Scientist: Which surface does this minibinder cover on its target, a DUF4286 family protein from Bacteroidales?

Target: MIILNTSFHVHVSLDEHFKTWVRNVYIPEALASGKLASPRFAALLIEVQEDCVSYAVSFEAATAEDAVEWHDNIGARLRAILHQRFGEGVVFFTTYMENLSLK

Starting binder: GMTMRDLADEIARRLGVEAKPSPDGNGFIIFARIDLGDVEALQFLLVDGMRMFVRFLDAERERRRAQ

Predicted starting complex, target first:
Amino acid sequence: MIILNTSFHVHVSLDEHFKTWVRNVYIPEALASGKLASPRFAALLIEVQEDCVSYAVSFEAATAEDAVEWHDNIGARLRAILHQRFGEGVVFFTTYMENLSLK
Amino acid sequence: GMTMRDLADEIARRLGVEAKPSPDGNGFIIFARIDLGDVEALQFLLVDGMRMFVRFLDAERERRRAQ
């Protein structure tokens, strides 16, 4: 089982618009592929930078190939939309993880 | 100064994982095999990695202003 996580760092002035976009666009579009499941959307309680909030948005995929295919296709379109809408006020990086705790 | 490649290499070194700049120019990508019960590894991925990234981006913005 693969976890596809995206770590977002968001300026507080954009926070409510960003959360609305994640709930109404990002997560539904990710689930619509059928290749990603079990969405998790969490805010980090530890301050990374003044006047910013950090989030983790993650999904599960059956294989790394499914996660990478989504990331490079639908995910690329969604990240382009994110950049167009939020500019440098939202930055992010991607982590692919294999869940080893269920062996 | 530090490049996105240098940042990815440092993250890779600290976690013992693979990392590379995102080909679309927006951030970087980490490939990790990780036990989700490993609190220190998760803290690094979720908090320390973001702190490193933010510091890198702030330095880039500062260089652009100095031009």
């Amino acid at each position: 089982m693969i976890i596809l996580n995206t770590s977002f760092h968001v300026h507080v002035s954009l926070d409510e618009h960003f959360k609305t976009w994640v709930r109404n666009v990002y997560i539904p579009e990710a689930l619509a592929s059928g290749k990603l499941a079990s969405p998790r959307f969490a805010a980090l309680l530890i301050e990374v930078q003044e006047d910013c909030v950090s989030y983790a948005v993650s999904f599960e995929a059956a294989t790394a190939e499914d996660a990478v295919e989504w990331h490079d296709n639908i995910g690329a379109r969604l990240r382009a939309i994110l950049h167009q809408r939020f500019g440098e006020g939202v930055v992010f990086f991607t982590t692919y993880m294999e869940n080893l705790s269920l062996k | 100064g530090m490049t996105m490649r240098d940042l990815a290499d440092e993250i890779a070194r600290r976690l013992g994982v693979e990392a590379k700049p995102s080909p679309d120019g927006n951030g970087f990508i980490i490939f990790a095999r990780i036990d989700l019960g490993d609190v220190e590894a998760l803290q690094f991925l979720l908090v320390d990695g973001m702190r490193m990234f933010v510091r890198f981006l702030d330095a880039e913005r500062e260089r652009r202003r100095a031009q």

Colleague: It covers a sheet edge and the adjoining face. The binder's second strand pairs with target Thr94 to Glu98, and its second helix lies across the sheet around target Phe93. All structures and binding effects here are computed, and would need experiments to confirm them. Each variant is compared with the parent sequence, the best design so far.

Scientist: What happens with binder Gly49 to Ser?

Colleague: Computed binding goes up. Glycine, in the second helix, only grazes target Phe93, whereas serine rests against the ring and probably fills a small gap. Ser49 joins the parent sequence.

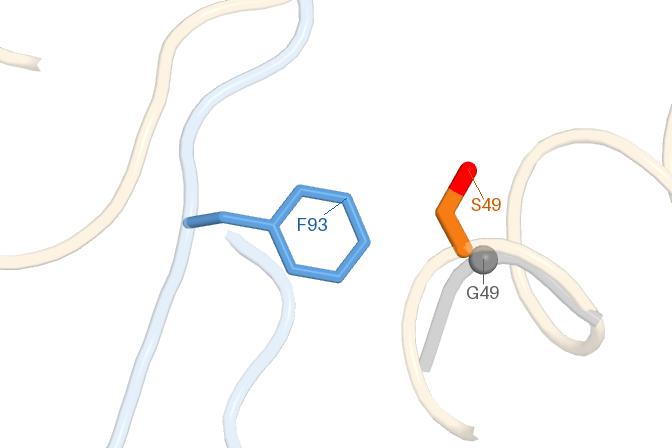
Gly49 to Ser beside target Phe93, with the old residue gray, the new orange and the target blue. The close-ups each come from a single predicted structure, whose polar contacts are dashed; the discussion ignores those that don't recur across predictions.

Scientist: And Asp24 to Glu, in the loop before the binder's pairing strand?

Colleague: The predicted effect is neutral, so Asp24 stays. Either acid forms a salt bridge with target Arg79, although binder Asn26 loses contact with target Phe92.

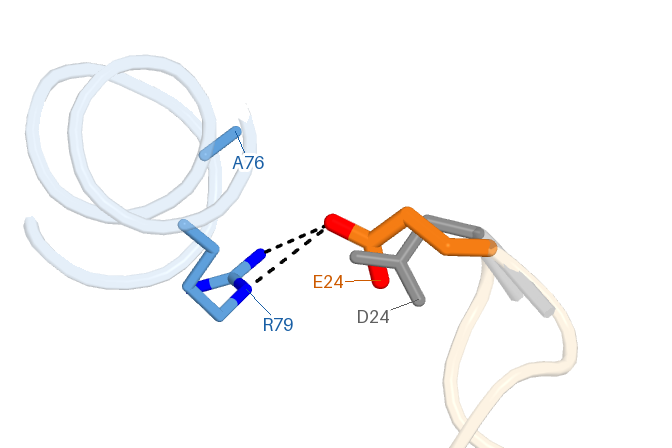
Asp24 to Glu, with target Ala76 and Arg79.

Scientist: What about Phe31 to Trp with Arg33 to Lys, both in that strand?

Colleague: Computed binding is about level, and neither is kept. The larger ring reaches beyond target Tyr96 to Ala64 and Val68, while lysine loses arginine's salt bridge to target Glu98. These changes may cancel, or both may matter little.

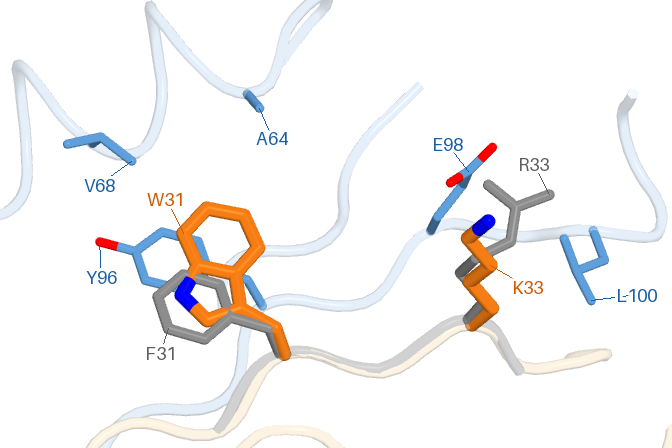
Phe31 to Trp and Arg33 to Lys, with target Ala64, Val68, Tyr96, Glu98 and Leu100.

Scientist: How does binder Phe28 to Pro fare?

Colleague: It brings a large predicted gain and is carried forward. Both residues touch target Phe93 and make a backbone hydrogen bond with target Thr94, so local contacts don't explain it. Proline may hold the start of the strand in a shape suited to pairing. Other contacts come and go, including a new backbone hydrogen bond between binder Leu36 and target Asn99.

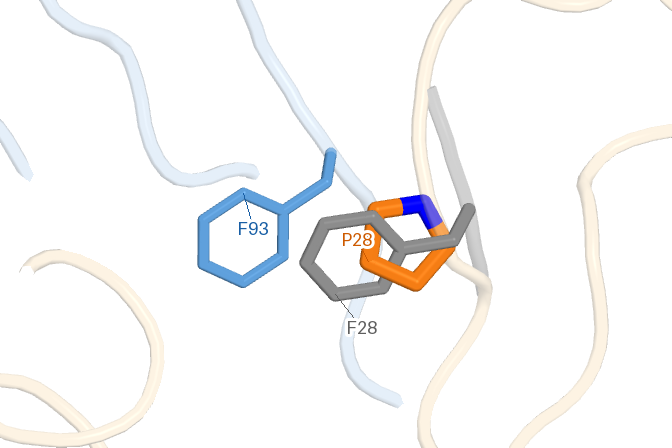
Phe28 to Pro, with target Phe93.

Scientist: And Ile34 to Met, at that strand's other end?

Colleague: That is a poorer predicted binder. Backbone bonds to target Glu98 and Leu100 survive, but contact with target Met97 goes. Branched isoleucine seems to fit there better than flexible methionine.

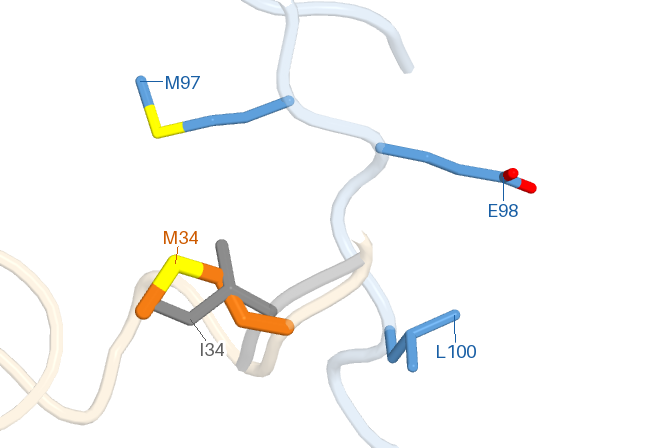
Ile34 to Met, with target Met97, Glu98 and Leu100.

Scientist: Suppose the binder takes Gly27 to Ser and Pro28 to Phe?

Colleague: Computed binding goes down. The loop serine hydrogen-bonds to the backbone of target Phe92, but the binder loses its salt bridge to target Arg79 and its backbone bond to target Asn99. Removing proline is a plausible cause, though serine's share isn't isolated.

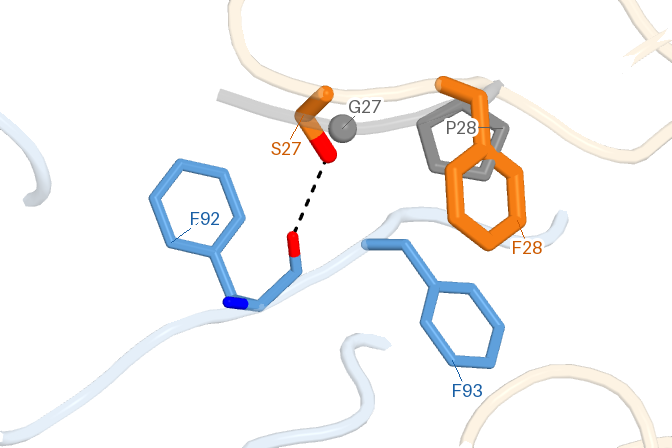
Gly27 to Ser and Pro28 to Phe, with target Phe92 and Phe93.

Scientist: What does Asn26 to Asp do in that binder loop?

Colleague: Predicted binding hardly moves, so Asn26 remains. Aspartate stays against target Phe92, adding a salt bridge to target Arg79 and a hydrogen bond to target His83. The cost of stripping water from the charge may offset them.

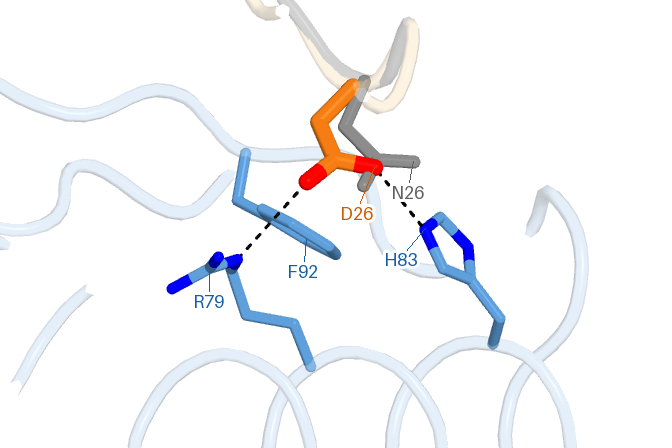
Asn26 to Asp, with target Arg79, His83 and Phe92.

Scientist: And Leu42 to Pro, in the binder's second helix?

Colleague: The predicted effect is strongly negative. Leucine lies against target Met97, while proline makes no lasting target contact. Lacking an amide hydrogen, proline may also distort the helix.

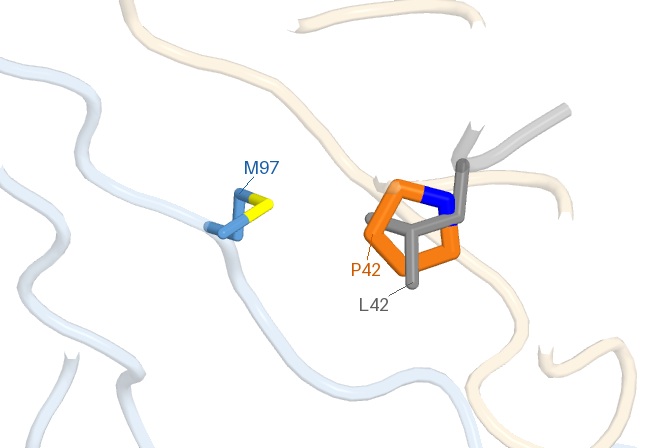
Leu42 to Pro, with target Met97.

Scientist: What about Ile30 to Tyr, midway along the pairing strand?

Colleague: Computed binding goes down sharply. Tyrosine keeps the backbone pairing and the contacts with target Phe93 and Thr95. However, binder Pro28 parts from target Phe93, and binder Leu42 from target Met97, suggesting that the bulky ring displaces its neighbours.

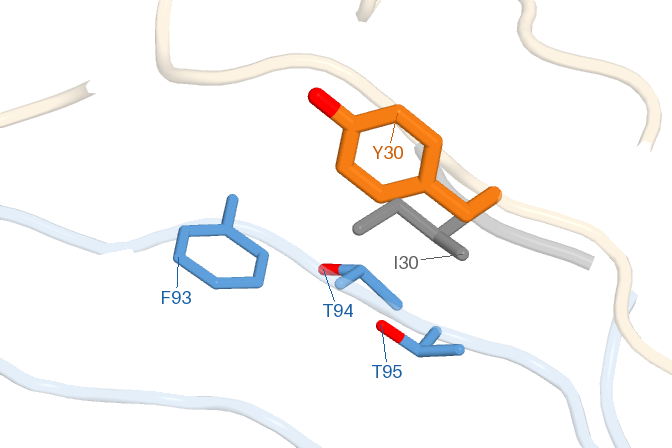
Ile30 to Tyr, with target Phe93, Thr94 and Thr95.

Scientist: And Asp35 to His, in the loop after that strand?

Colleague: It is a much poorer predicted binder. Aspartate sits against target Ser101, whereas histidine touches target Leu100 and Leu102 and hydrogen-bonds to the nearby target backbone. Those added contacts don't explain the loss; perhaps aspartate supports the loop's shape.

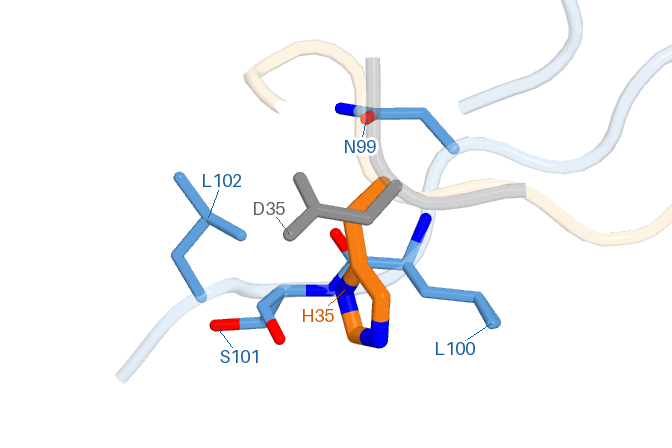
Asp35 to His, with target Asn99 through Leu102.

Scientist: How about Asp35 to Pro?

Colleague: That gives a large predicted loss too. Proline trades target Ser101 for Leu100 and Leu102. With two such different replacements faring badly, aspartate's own charge or geometry probably matters.

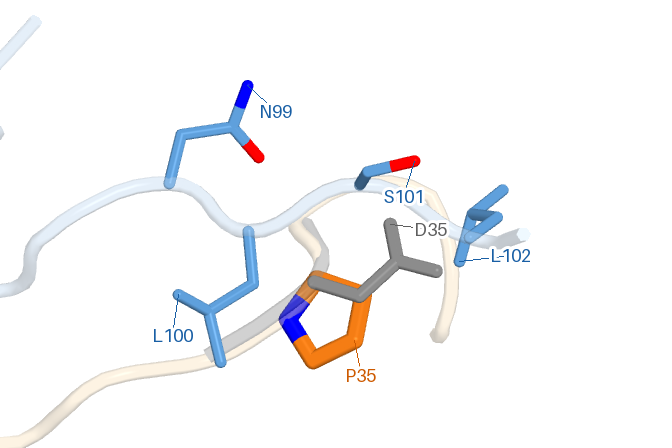
Asp35 to Pro, with target Asn99 through Leu102.

Scientist: What follows from binder Leu42 to Val?

Colleague: Computed binding is essentially unchanged, and leucine stays. The shorter valine only brushes target Met97, but binder Leu36 picks up target Met1 and Met97, perhaps compensating. This suggests that proline's penalty here involves more than a missing contact.

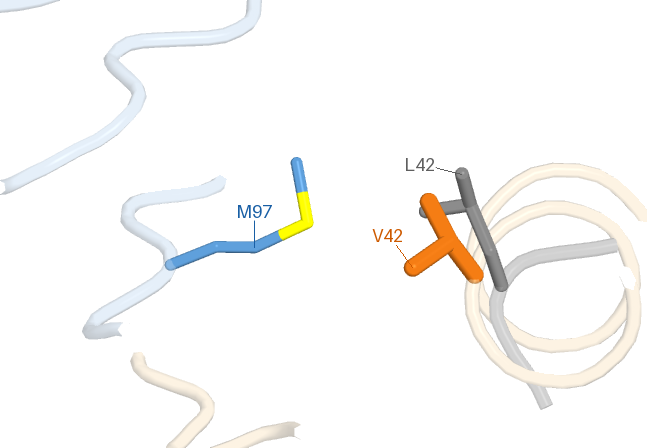
Leu42 to Val, with target Met97.

Scientist: And Ile30 to Glu with Ile34 to Phe, in the binder's strand?

Colleague: The pair makes a far poorer predicted binder. Glutamate adds a hydrogen bond to target Thr95 but puts a charge beside target Phe93, while phenylalanine loses the contact with target Met97. Either edit could be costly.

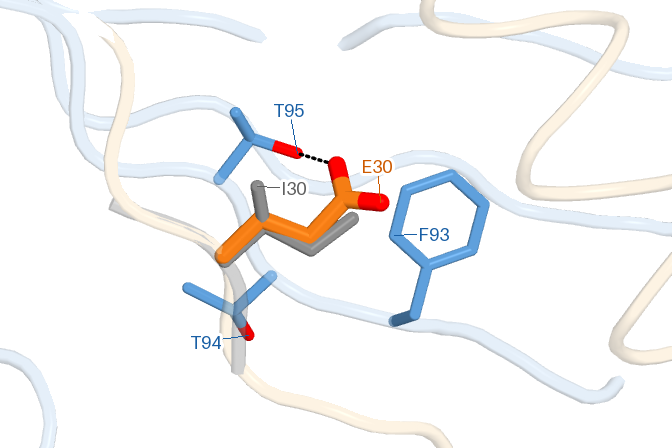
Ile30 to Glu, with target Phe93, Thr94 and Thr95.

Scientist: What about binder Arg33 to Gln with Asp35 to Tyr?

Colleague: Computed binding falls a long way. The salt bridge to target Glu98 becomes a hydrogen bond, and tyrosine meets target Leu100 and Leu102 instead of Ser101. This resembles the other Asp35 replacements, but glutamine may contribute.

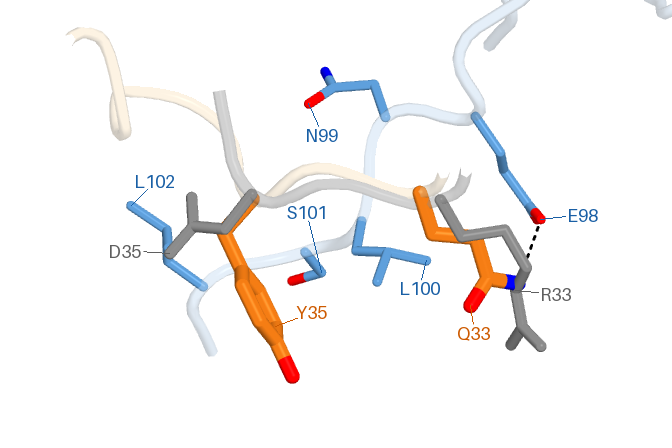
Arg33 to Gln and Asp35 to Tyr, with target Glu98 through Leu102.

Scientist: And Val54 to Met, in the binder's second helix?

Colleague: The predicted effect is negative. Valine nestles among target His9, Val48 and Gln49, whereas methionine retains only His9. Binder Met50 also shifts from target Val48 to Ile46. A compact, branched side chain seems better suited here.

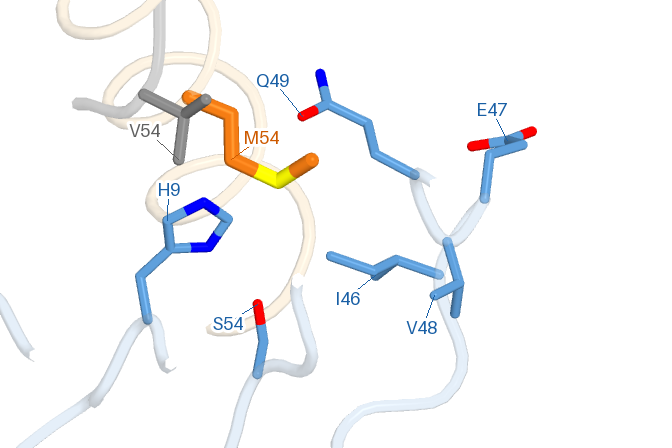
Val54 to Met, with target His9, Ile46 through Gln49, and Ser54.

Scientist: What happens with binder Glu18 to Arg plus Asp24 to Glu?

Colleague: This is a better predicted binder, and both edits enter the parent sequence. Position 18, in the first strand, has no persistent target contact with either side chain. Glu24 keeps the salt bridge to target Arg79, and binder Asn26 gains a hydrogen bond to the backbone of target Phe92. Glu24 alone is neutral in an earlier parent sequence, so the gain could reflect the charge reversal, the combination or the changed background.

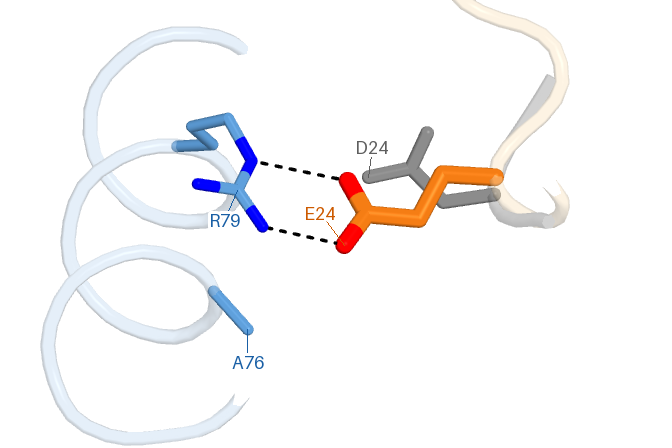
Asp24 to Glu, with target Ala76 and Arg79.

Scientist: And binder Arg33 to Lys by itself?

Colleague: There is no appreciable predicted change, so arginine stays. Lysine still lies against target Glu98 and Leu100 without the salt bridge, suggesting that the bridge adds little.

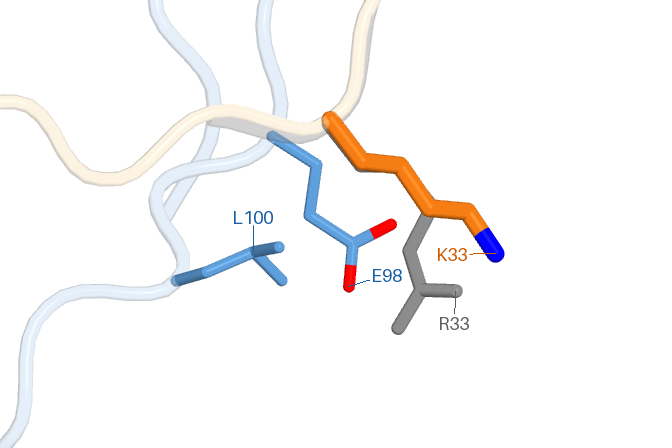
Arg33 to Lys, with target Glu98 and Leu100.

Scientist: Which design comes out best overall?

Colleague: The one carrying Glu18 to Arg, Asp24 to Glu, Phe28 to Pro and Gly49 to Ser. It is a far better predicted binder than the start, with a confidently modelled interface.

Final binder: GMTMRDLADEIARRLGVRAKPSPEGNGPIIFARIDLGDVEALQFLLVDSMRMFVRFLDAERERRRAQ

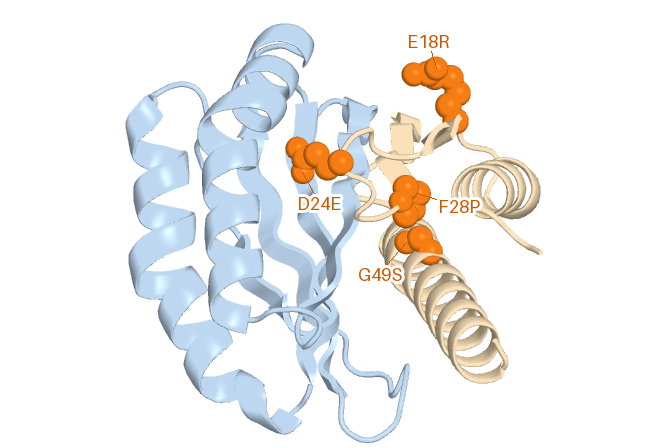
The final complex, with the target pale blue, the binder pale orange and side chains that differ from the start as orange spheres.

Scientist: So what does this target want from a binder?

Colleague: The predictions favor a strand whose backbone pairs with target Thr94, Tyr96, Glu98 and Leu100. On the binder, they favor proline at 28, isoleucine at 30 and 34, and aspartate at 35. In the helix, they prefer serine to glycine at 49, beside target Phe93, and compact valine at 54. Binder Met50 and Phe53 also cover the sheet, though no variant tests them.

There is apparent latitude for either acid at binder position 24, arginine or lysine at 33, and leucine or valine at 42. The predictions disfavor proline at 42, a bulky ring at 30, methionine at 34 or 54, and every tested variant replacing Asp35. Extra contacts alone don't reliably raise computed binding, and side chains that preserve the binder's shape and fit seem to matter more.